Client: My target is a nucleotidyltransferase domain protein from Collinsella stercoris, possibly just one domain of it.

Target sequence: MVAVEDIYEQMRAIAKEEGAERLVLFGSRARGTNFPKSDFDIAVGGCPSFNRLADRFENELWTLLDVDVVNLDAGISPELRAEIERDGKVLYEKVR

Starting 85-residue minibinder: QSIIEIIELAIEKTDDPDVKKFLEVWLKLVEEDPEFRKRPPSKHIMEEVFDEFVKETGYSGIDKEELMEMALEALFKAVKELASQ

In silico complex, binder last:
């Protein structure tokens, strides 16, 4: 299985190309309670075309695992926002 | 590094005959269809290759996911090796 860190590097490359400001890992992987084959839960902030980034994550990452992507700039539930704020780990942040 | 070079190196370095044949089917699909060549080895692509692999070989093995994971790992190792040259 391709190492998780290599998948994160692929996500970072896509985020940079798409002009996203930030990727935040959340969910079980961020809490450290995940199984080896758990989904990736990724929150995206400041992305000019969120749908294009999400499509690229679904179609371009070298993994068989599910990748769930949410848009921080859209209407996410208060419960989900609180989870991301509580548990989130920054995978990528645009350098100025 | 073209996807063709990556698949060819992965085939060369792979000892498992099922994984080798899976990668050979993938190479054939990439060579026959320019649009297929442009697509990265995502889950969707791996499933399309698996369907063709079954069609060509009659594969009735019980672990589709394991075969696909082994092939993907072989490809990624090939990417790393080519990048280091």
């Amino acid at each position: 299985m391709v190492a998780v860190e290599d998948i994160y590097e692929q996500m970072r490359a896509i985020a940079k190309e798409e002009g996203a400001e930030r990727l935040v890992l959340f969910g079980s992987r961020a809490r450290g309670t995940n199984f080896p084959k758990s989904d990736f839960d990724i929150a995206v902030g400041g992305c000019p075309s969120f749908n294009r980034l999400a499509d690229r994550f679904e179609n371009e990452l070298w993994t068989l695992l599910d990748v769930d992507v949410v848009n921080l700039d859209a209407g996410i539930s208060p419960e989900l926002r609180a989870e991301i704020e509580r548990d989130g780990k920054v995978l990528y942040e645009k350098v100025r | 590094q073209s996807i063709i070079e990556i698949i060819e190196l992965a085939i060369e370095k792979t000892d498992d005959p099922d994984v080798k044949k899976f990668l050979e089917v993938w190479l054939k699909l990439v060579e026959e269809d320019p649009e297929f060549r442009k697509r990265p080895p995502s889950k969707h692509i791996m499933e399309e290759v698996f369907d063709e692999f079954v069609k060509e070989t009659g594969y009735s093995g019980i672990d589709k996911e394991e075969l696909m994971e082994m092939a993907l790992e072989a490809l990624f190792k090939a990417v790393k090796e080519l990048a280091s040259q």

Where do they meet?

Consultant: Around a target loop bearing hydrophobic W62 and L64, bordered by acidic D6, E58, E60 and D66 and the target's N-terminus. Every structure and binding outcome here is computed, not measured.

Client: Let's compare each step with the baseline, the best design so far. Binder loop residue D33 has no steady target contact. Is the D33S variant a stronger or weaker binder?

Consultant: Neither; it is predicted to be about on par. Serine makes no steady contact either, and the baseline stays.

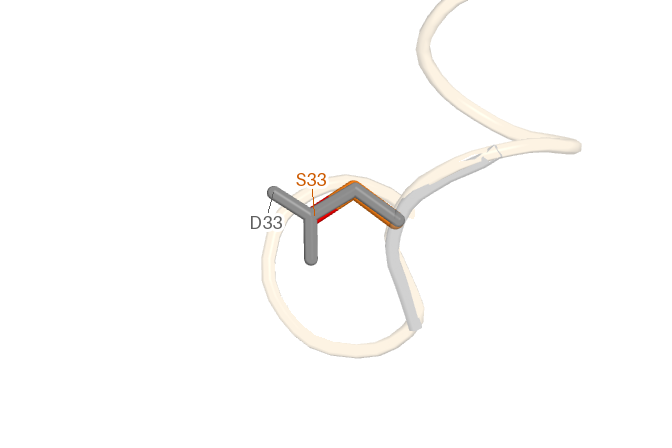
D33S, with the old side chain gray and the new orange; target residues, blue in other close-ups, are too distant to draw. Each close-up shows one of several predicted models, with close polar atoms joined by dashes; the discussion ignores those that don't recur across predictions.

Client: Binder E69, in helix 5, rests against target L64. What is your best estimate for E69D?

Consultant: It strengthens binding, by this prediction, and becomes the baseline. D69 touches target M1 and L64, while binder L72 trades target V2 for L64. The shorter side chain may let the helix settle differently.

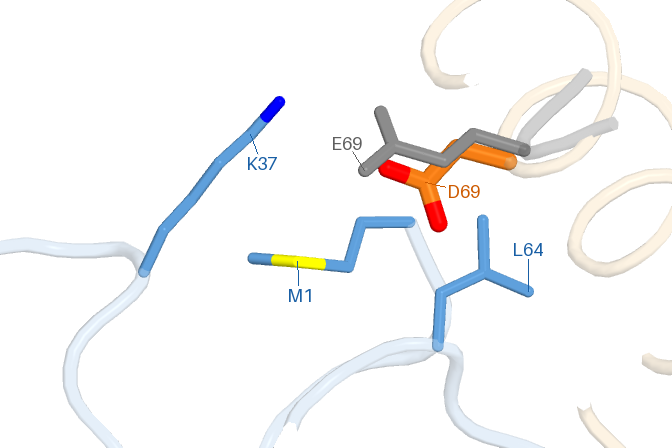
E69D with target M1, K37 and L64.

Client: Binder K43, in helix 4, lies against target L64, hydrogen-bonds to its backbone and forms a salt bridge with target D66. Should K43L go into affinity maturation?

Consultant: No; it is predicted to undermine binding. Leucine only grazes target L64, and binder P40, S42 and M46 lose contacts. Removing the charged amine probably costs most, since leucine can replace neither polar interaction.

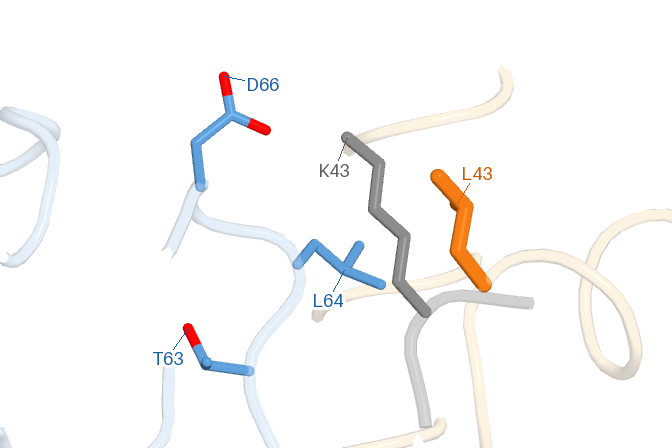
K43L with target T63, L64 and D66.

Client: In that binder helix, H44 brushes target E58 and N59, and M46 meets target L64. Does H44M with M46E tend to improve or spoil binding?

Consultant: It is predicted to spoil it badly, leaving no reliable bound arrangement. Charge beside a leucine could be costly, but the two changes cannot be separated.

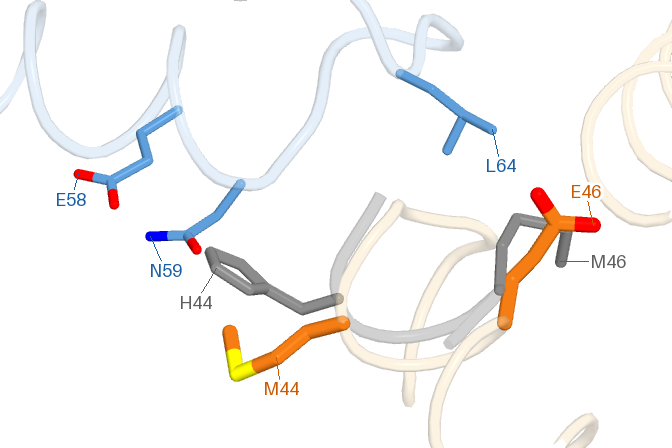
H44M and M46E with target E58, N59 and L64.

Client: Binder F76, in helix 5, sits against target V2, D6 and W62. Is the F76L variant stronger or weaker?

Consultant: Far weaker, as modelled, and its placement is too uncertain to read contacts. Leucine may fit this partly polar spot poorly.

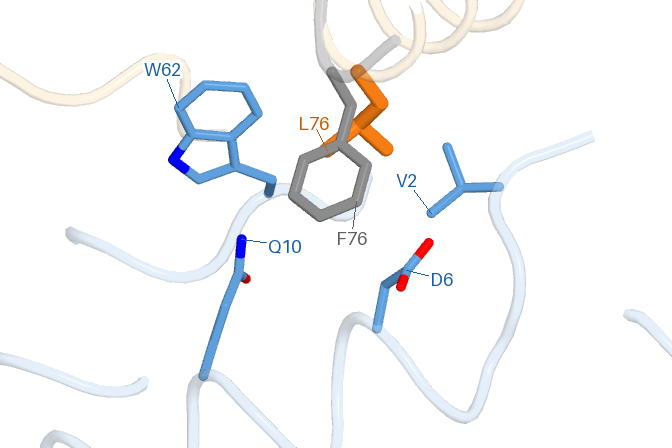
F76L with target V2, D6, Q10 and W62.

Client: Next to F76 and its contacts, binder L75 touches target W62. Would you estimate that L75F with F76R strengthens, weakens or preserves binding?

Consultant: It greatly weakens predicted binding, and no trustworthy complex emerges. Added bulk or charge near the tryptophan might be responsible.

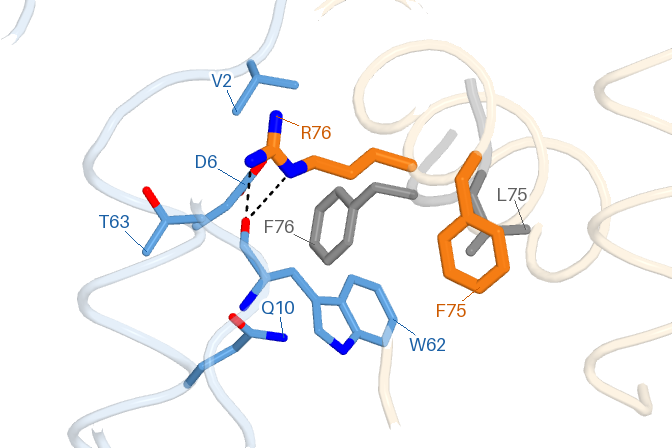
L75F and F76R with target V2, D6, Q10, W62 and T63.

Client: Binder L72, also in helix 5, nestles against target W62, T63 and L64. Should L72I go forward?

Consultant: No; it is expected to undermine binding. I72 loses target T63, and binder K43 and D69 each lose a contact. Branching nearer the backbone probably suits this loop less well.

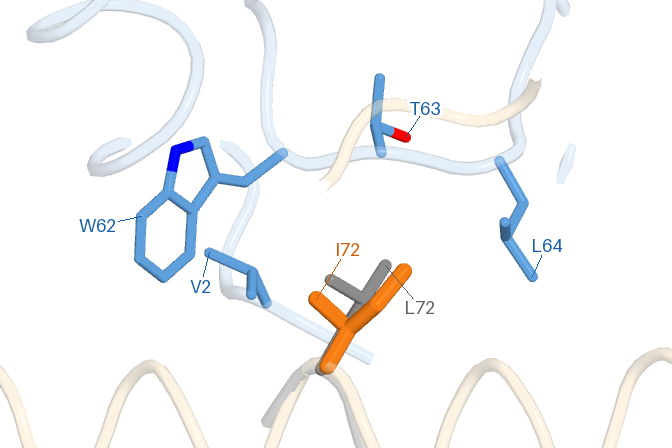
L72I with target V2, W62, T63 and L64.

Client: Binder loop residue P40 touches target E60, and E65, in helix 5, grazes target L64. Does P40D with E65I improve or spoil binding?

Consultant: It seems to do neither in the predictions, so the baseline stays. D40 still meets target E60 despite their like charges, and I65 only skims target K37 and L64. Both positions may be peripheral.

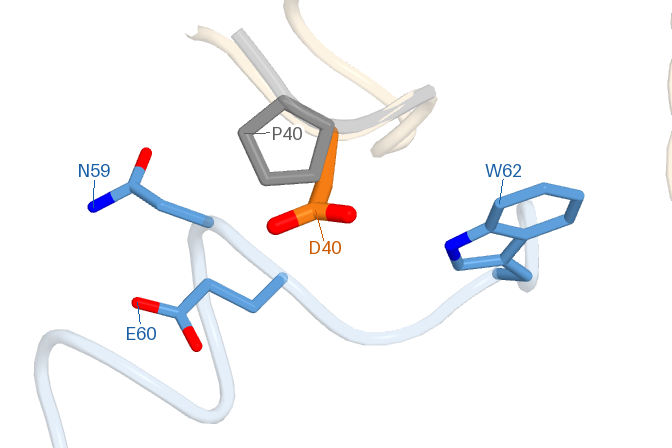
P40D with target N59, E60 and W62.

Client: Binder I45, in helix 4, has no lasting target contact. Is the I45V variant stronger or weaker?

Consultant: Far stronger, by prediction, and it becomes the baseline. The contacts don't explain why: V45 makes no lasting contact either, and binder S42 and K43 lose hydrogen bonds to the target backbone.

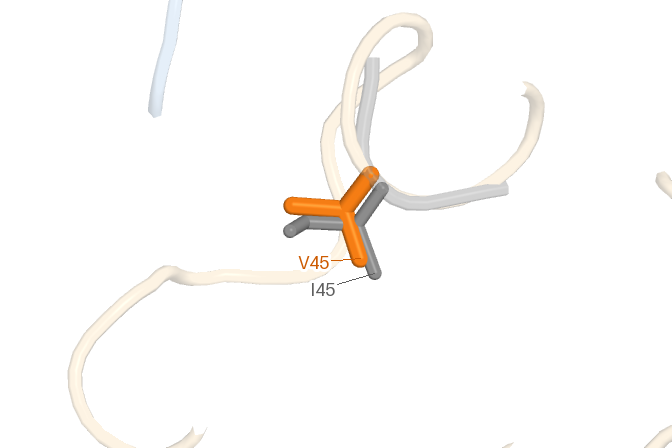
I45V, with no target residue near enough to draw.

Client: Binder P40 still leans on target E60. What is your estimate for P40K?

Consultant: It preserves computed binding, and the baseline stays. Lysine touches target E60 without a salt bridge, suggesting that charge matters little here.

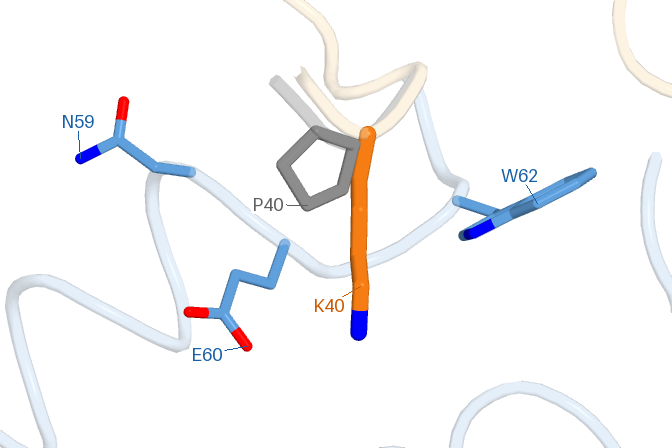
P40K with target N59, E60 and W62.

Client: In binder helix 5, E73 touches target M1, and K80 forms a salt bridge with target D6. Should E73P with K80Q go into maturation?

Consultant: No; predicted binding falls sharply, with no dependable placement. Proline may disrupt the helix, and glutamine removes the bridging charge; either could contribute.

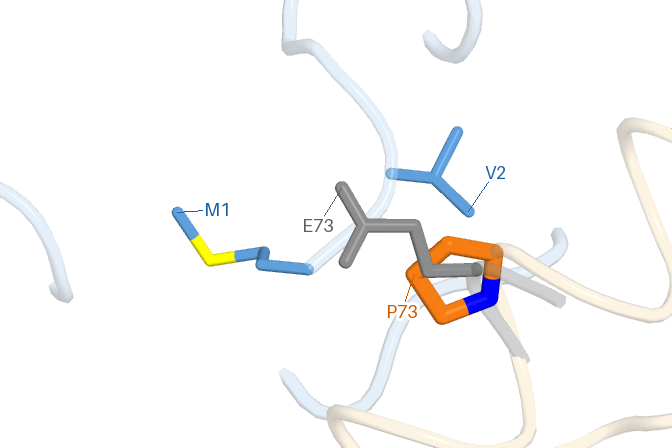
E73P with target M1 and V2.

Client: Binder D33 still lacks steady contact, while D69 meets target M1 and L64. Does D33S with D69E improve or spoil binding?

Consultant: It is predicted to improve it, and both enter the baseline. E69 forms a salt bridge with target K37, though binder K43 loses its own with target D66. Glutamate's reach may help, but aspartate did better earlier, so the surrounding sequence probably matters. Neither change is isolated on this baseline.

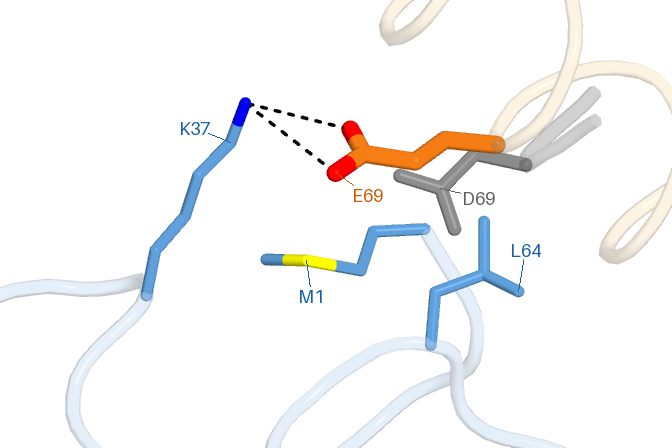
D69E with target M1, K37 and L64.

Client: Binder W26, in helix 2, has no stable target contact; V79, in helix 5, touches target W62. Is the variant with W26Y and V79A stronger or weaker?

Consultant: Stronger, as modelled, and both are kept. Y26 makes no stable contact, A79 retains target W62, and binder I6 now reaches that ring too. Binder S42 regains target N59, while K80 loses its salt bridge. Alanine may make room around the tryptophan, though W26Y could also contribute.

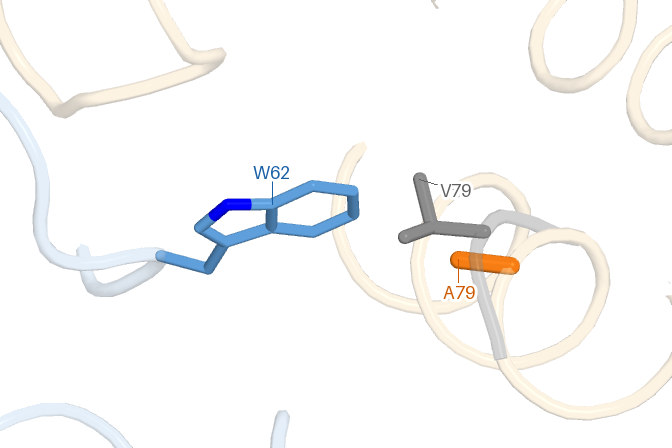
V79A with target W62.

Client: With binder A79 against target W62, what is your estimate for A79I?

Consultant: It weakens binding, by this prediction. I79 still touches the ring, and binder E69 and F76 even gain contacts. The larger side chain may nevertheless crowd the tryptophan.

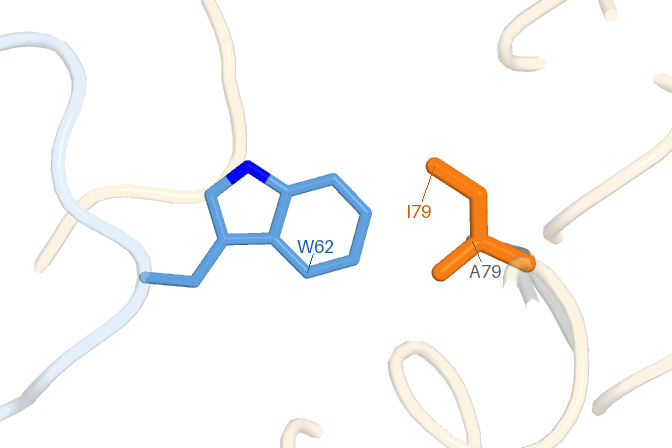
A79I with target W62.

Client: Binder M46 rests on target L64, and A79 on target W62. Should M46Y with A79F go forward?

Consultant: No; the pair is expected to undermine binding severely. Y46 scarcely reaches target L64, and although F79 touches target W62, binder I6 no longer does. Either new ring may be too bulky.

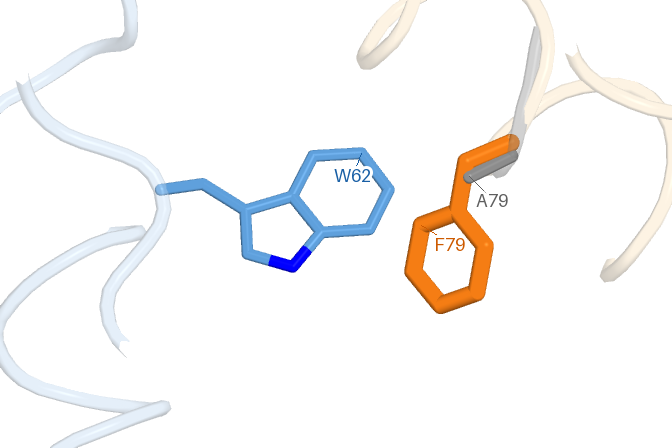
A79F with target W62.

Client: Binder F76 still contacts target V2, D6 and W62. Does F76N tend to improve or spoil binding?

Consultant: Neither, in the predictions, so F76 stays. N76 keeps target V2 and W62 and hydrogen-bonds to target D6, which also regains its salt bridge with binder K80. These polar contacts may compensate for the lost ring as leucine could not, although the baselines differ.

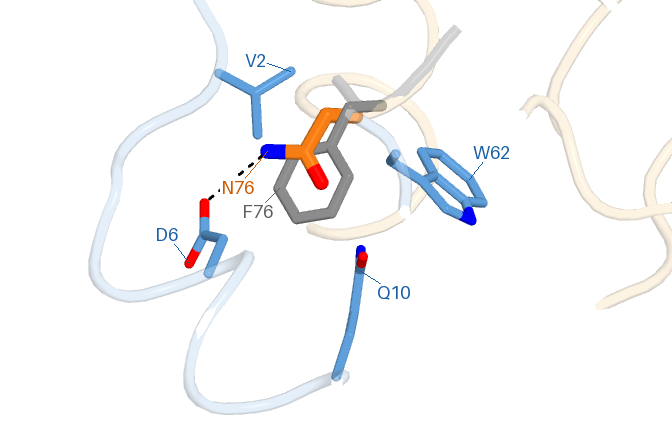
F76N with target V2, D6, Q10 and W62.

Client: Binder loop residue S42 touches target N59 and hydrogen-bonds to its backbone; binder E65 skims target L64. Is the variant with S42V and E65V stronger or weaker?

Consultant: Far weaker, as computed. V42 touches target N59 and E60 without that bond, binder H44 loses its bond to target E58, and V65 only grazes target K37 and L64. Losing serine's hydroxyl is a plausible cause, but it is not isolated.

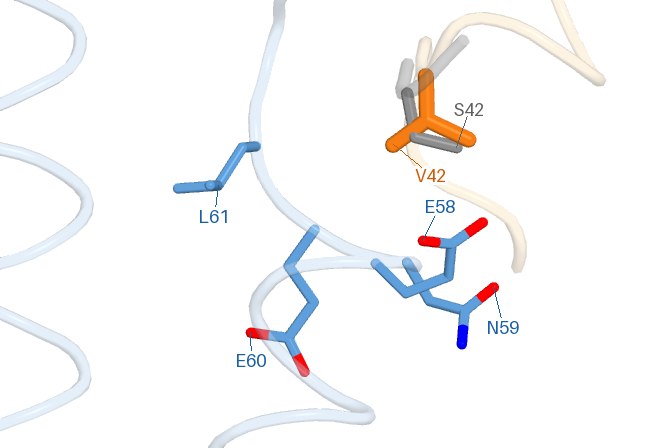
S42V with target E58, N59, E60 and L61.

Client: Binder L72 contacts target W62, T63 and L64, and F76 contacts target V2, D6 and W62. What is your estimate for L72H with F76L?

Consultant: It greatly weakens predicted binding. H72 loses target W62, and L76 loses target D6. Both may fit less snugly, though their shares of the loss are unknown.

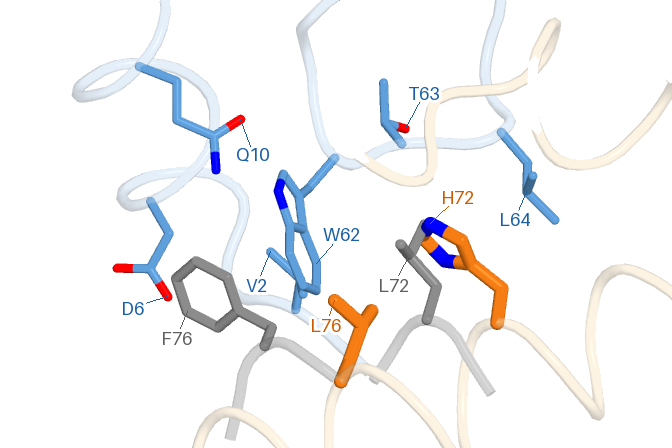
L72H and F76L with target V2, D6, Q10, W62, T63 and L64.

Client: Which design ranks highest overall?

Consultant: The one carrying W26Y, D33S, I45V and V79A, with E69 restored. It is predicted to bind far better than the start, with a confidently modelled interface.

Its sequence: QSIIEIIELAIEKTDDPDVKKFLEVYLKLVEESPEFRKRPPSKHVMEEVFDEFVKETGYSGIDKEELMEMALEALFKAAKELASQ

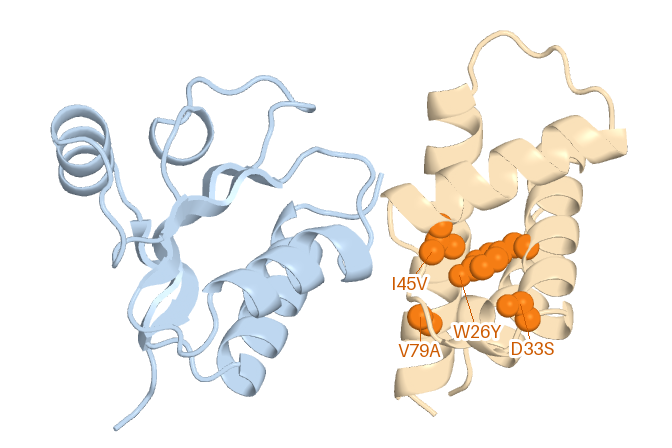
The whole final complex, with the target pale blue, the binder pale orange and side chains that differ from the start as orange spheres.

Client: So what does this target want from a binder?

Consultant: The predictions favor closely fitted hydrophobic side chains: binder I6, P41, L72, F76 and A79 around target W62, and binder M46, M68 and L72 against target L64. They prefer leucine at 72 and small alanine at 79, and accept phenylalanine or hydrogen-bonding asparagine at 76.

Around that patch they favor polar partners: binder K43 for target D66, S42 for the backbone of target N59, and H44 for target E58. Binder position 69 takes an acid whose best length seems to depend on context. Position 40 is tolerant, and valine is favored at 45 without steady target contact.

They argue against leucine at binder positions 43 or 76 and isoleucine at 72 or 79. On evidence from paired changes only, they also discourage proline in helix 5, charge or bulk at 46, arginine at 76 and losing the hydroxyl at 42.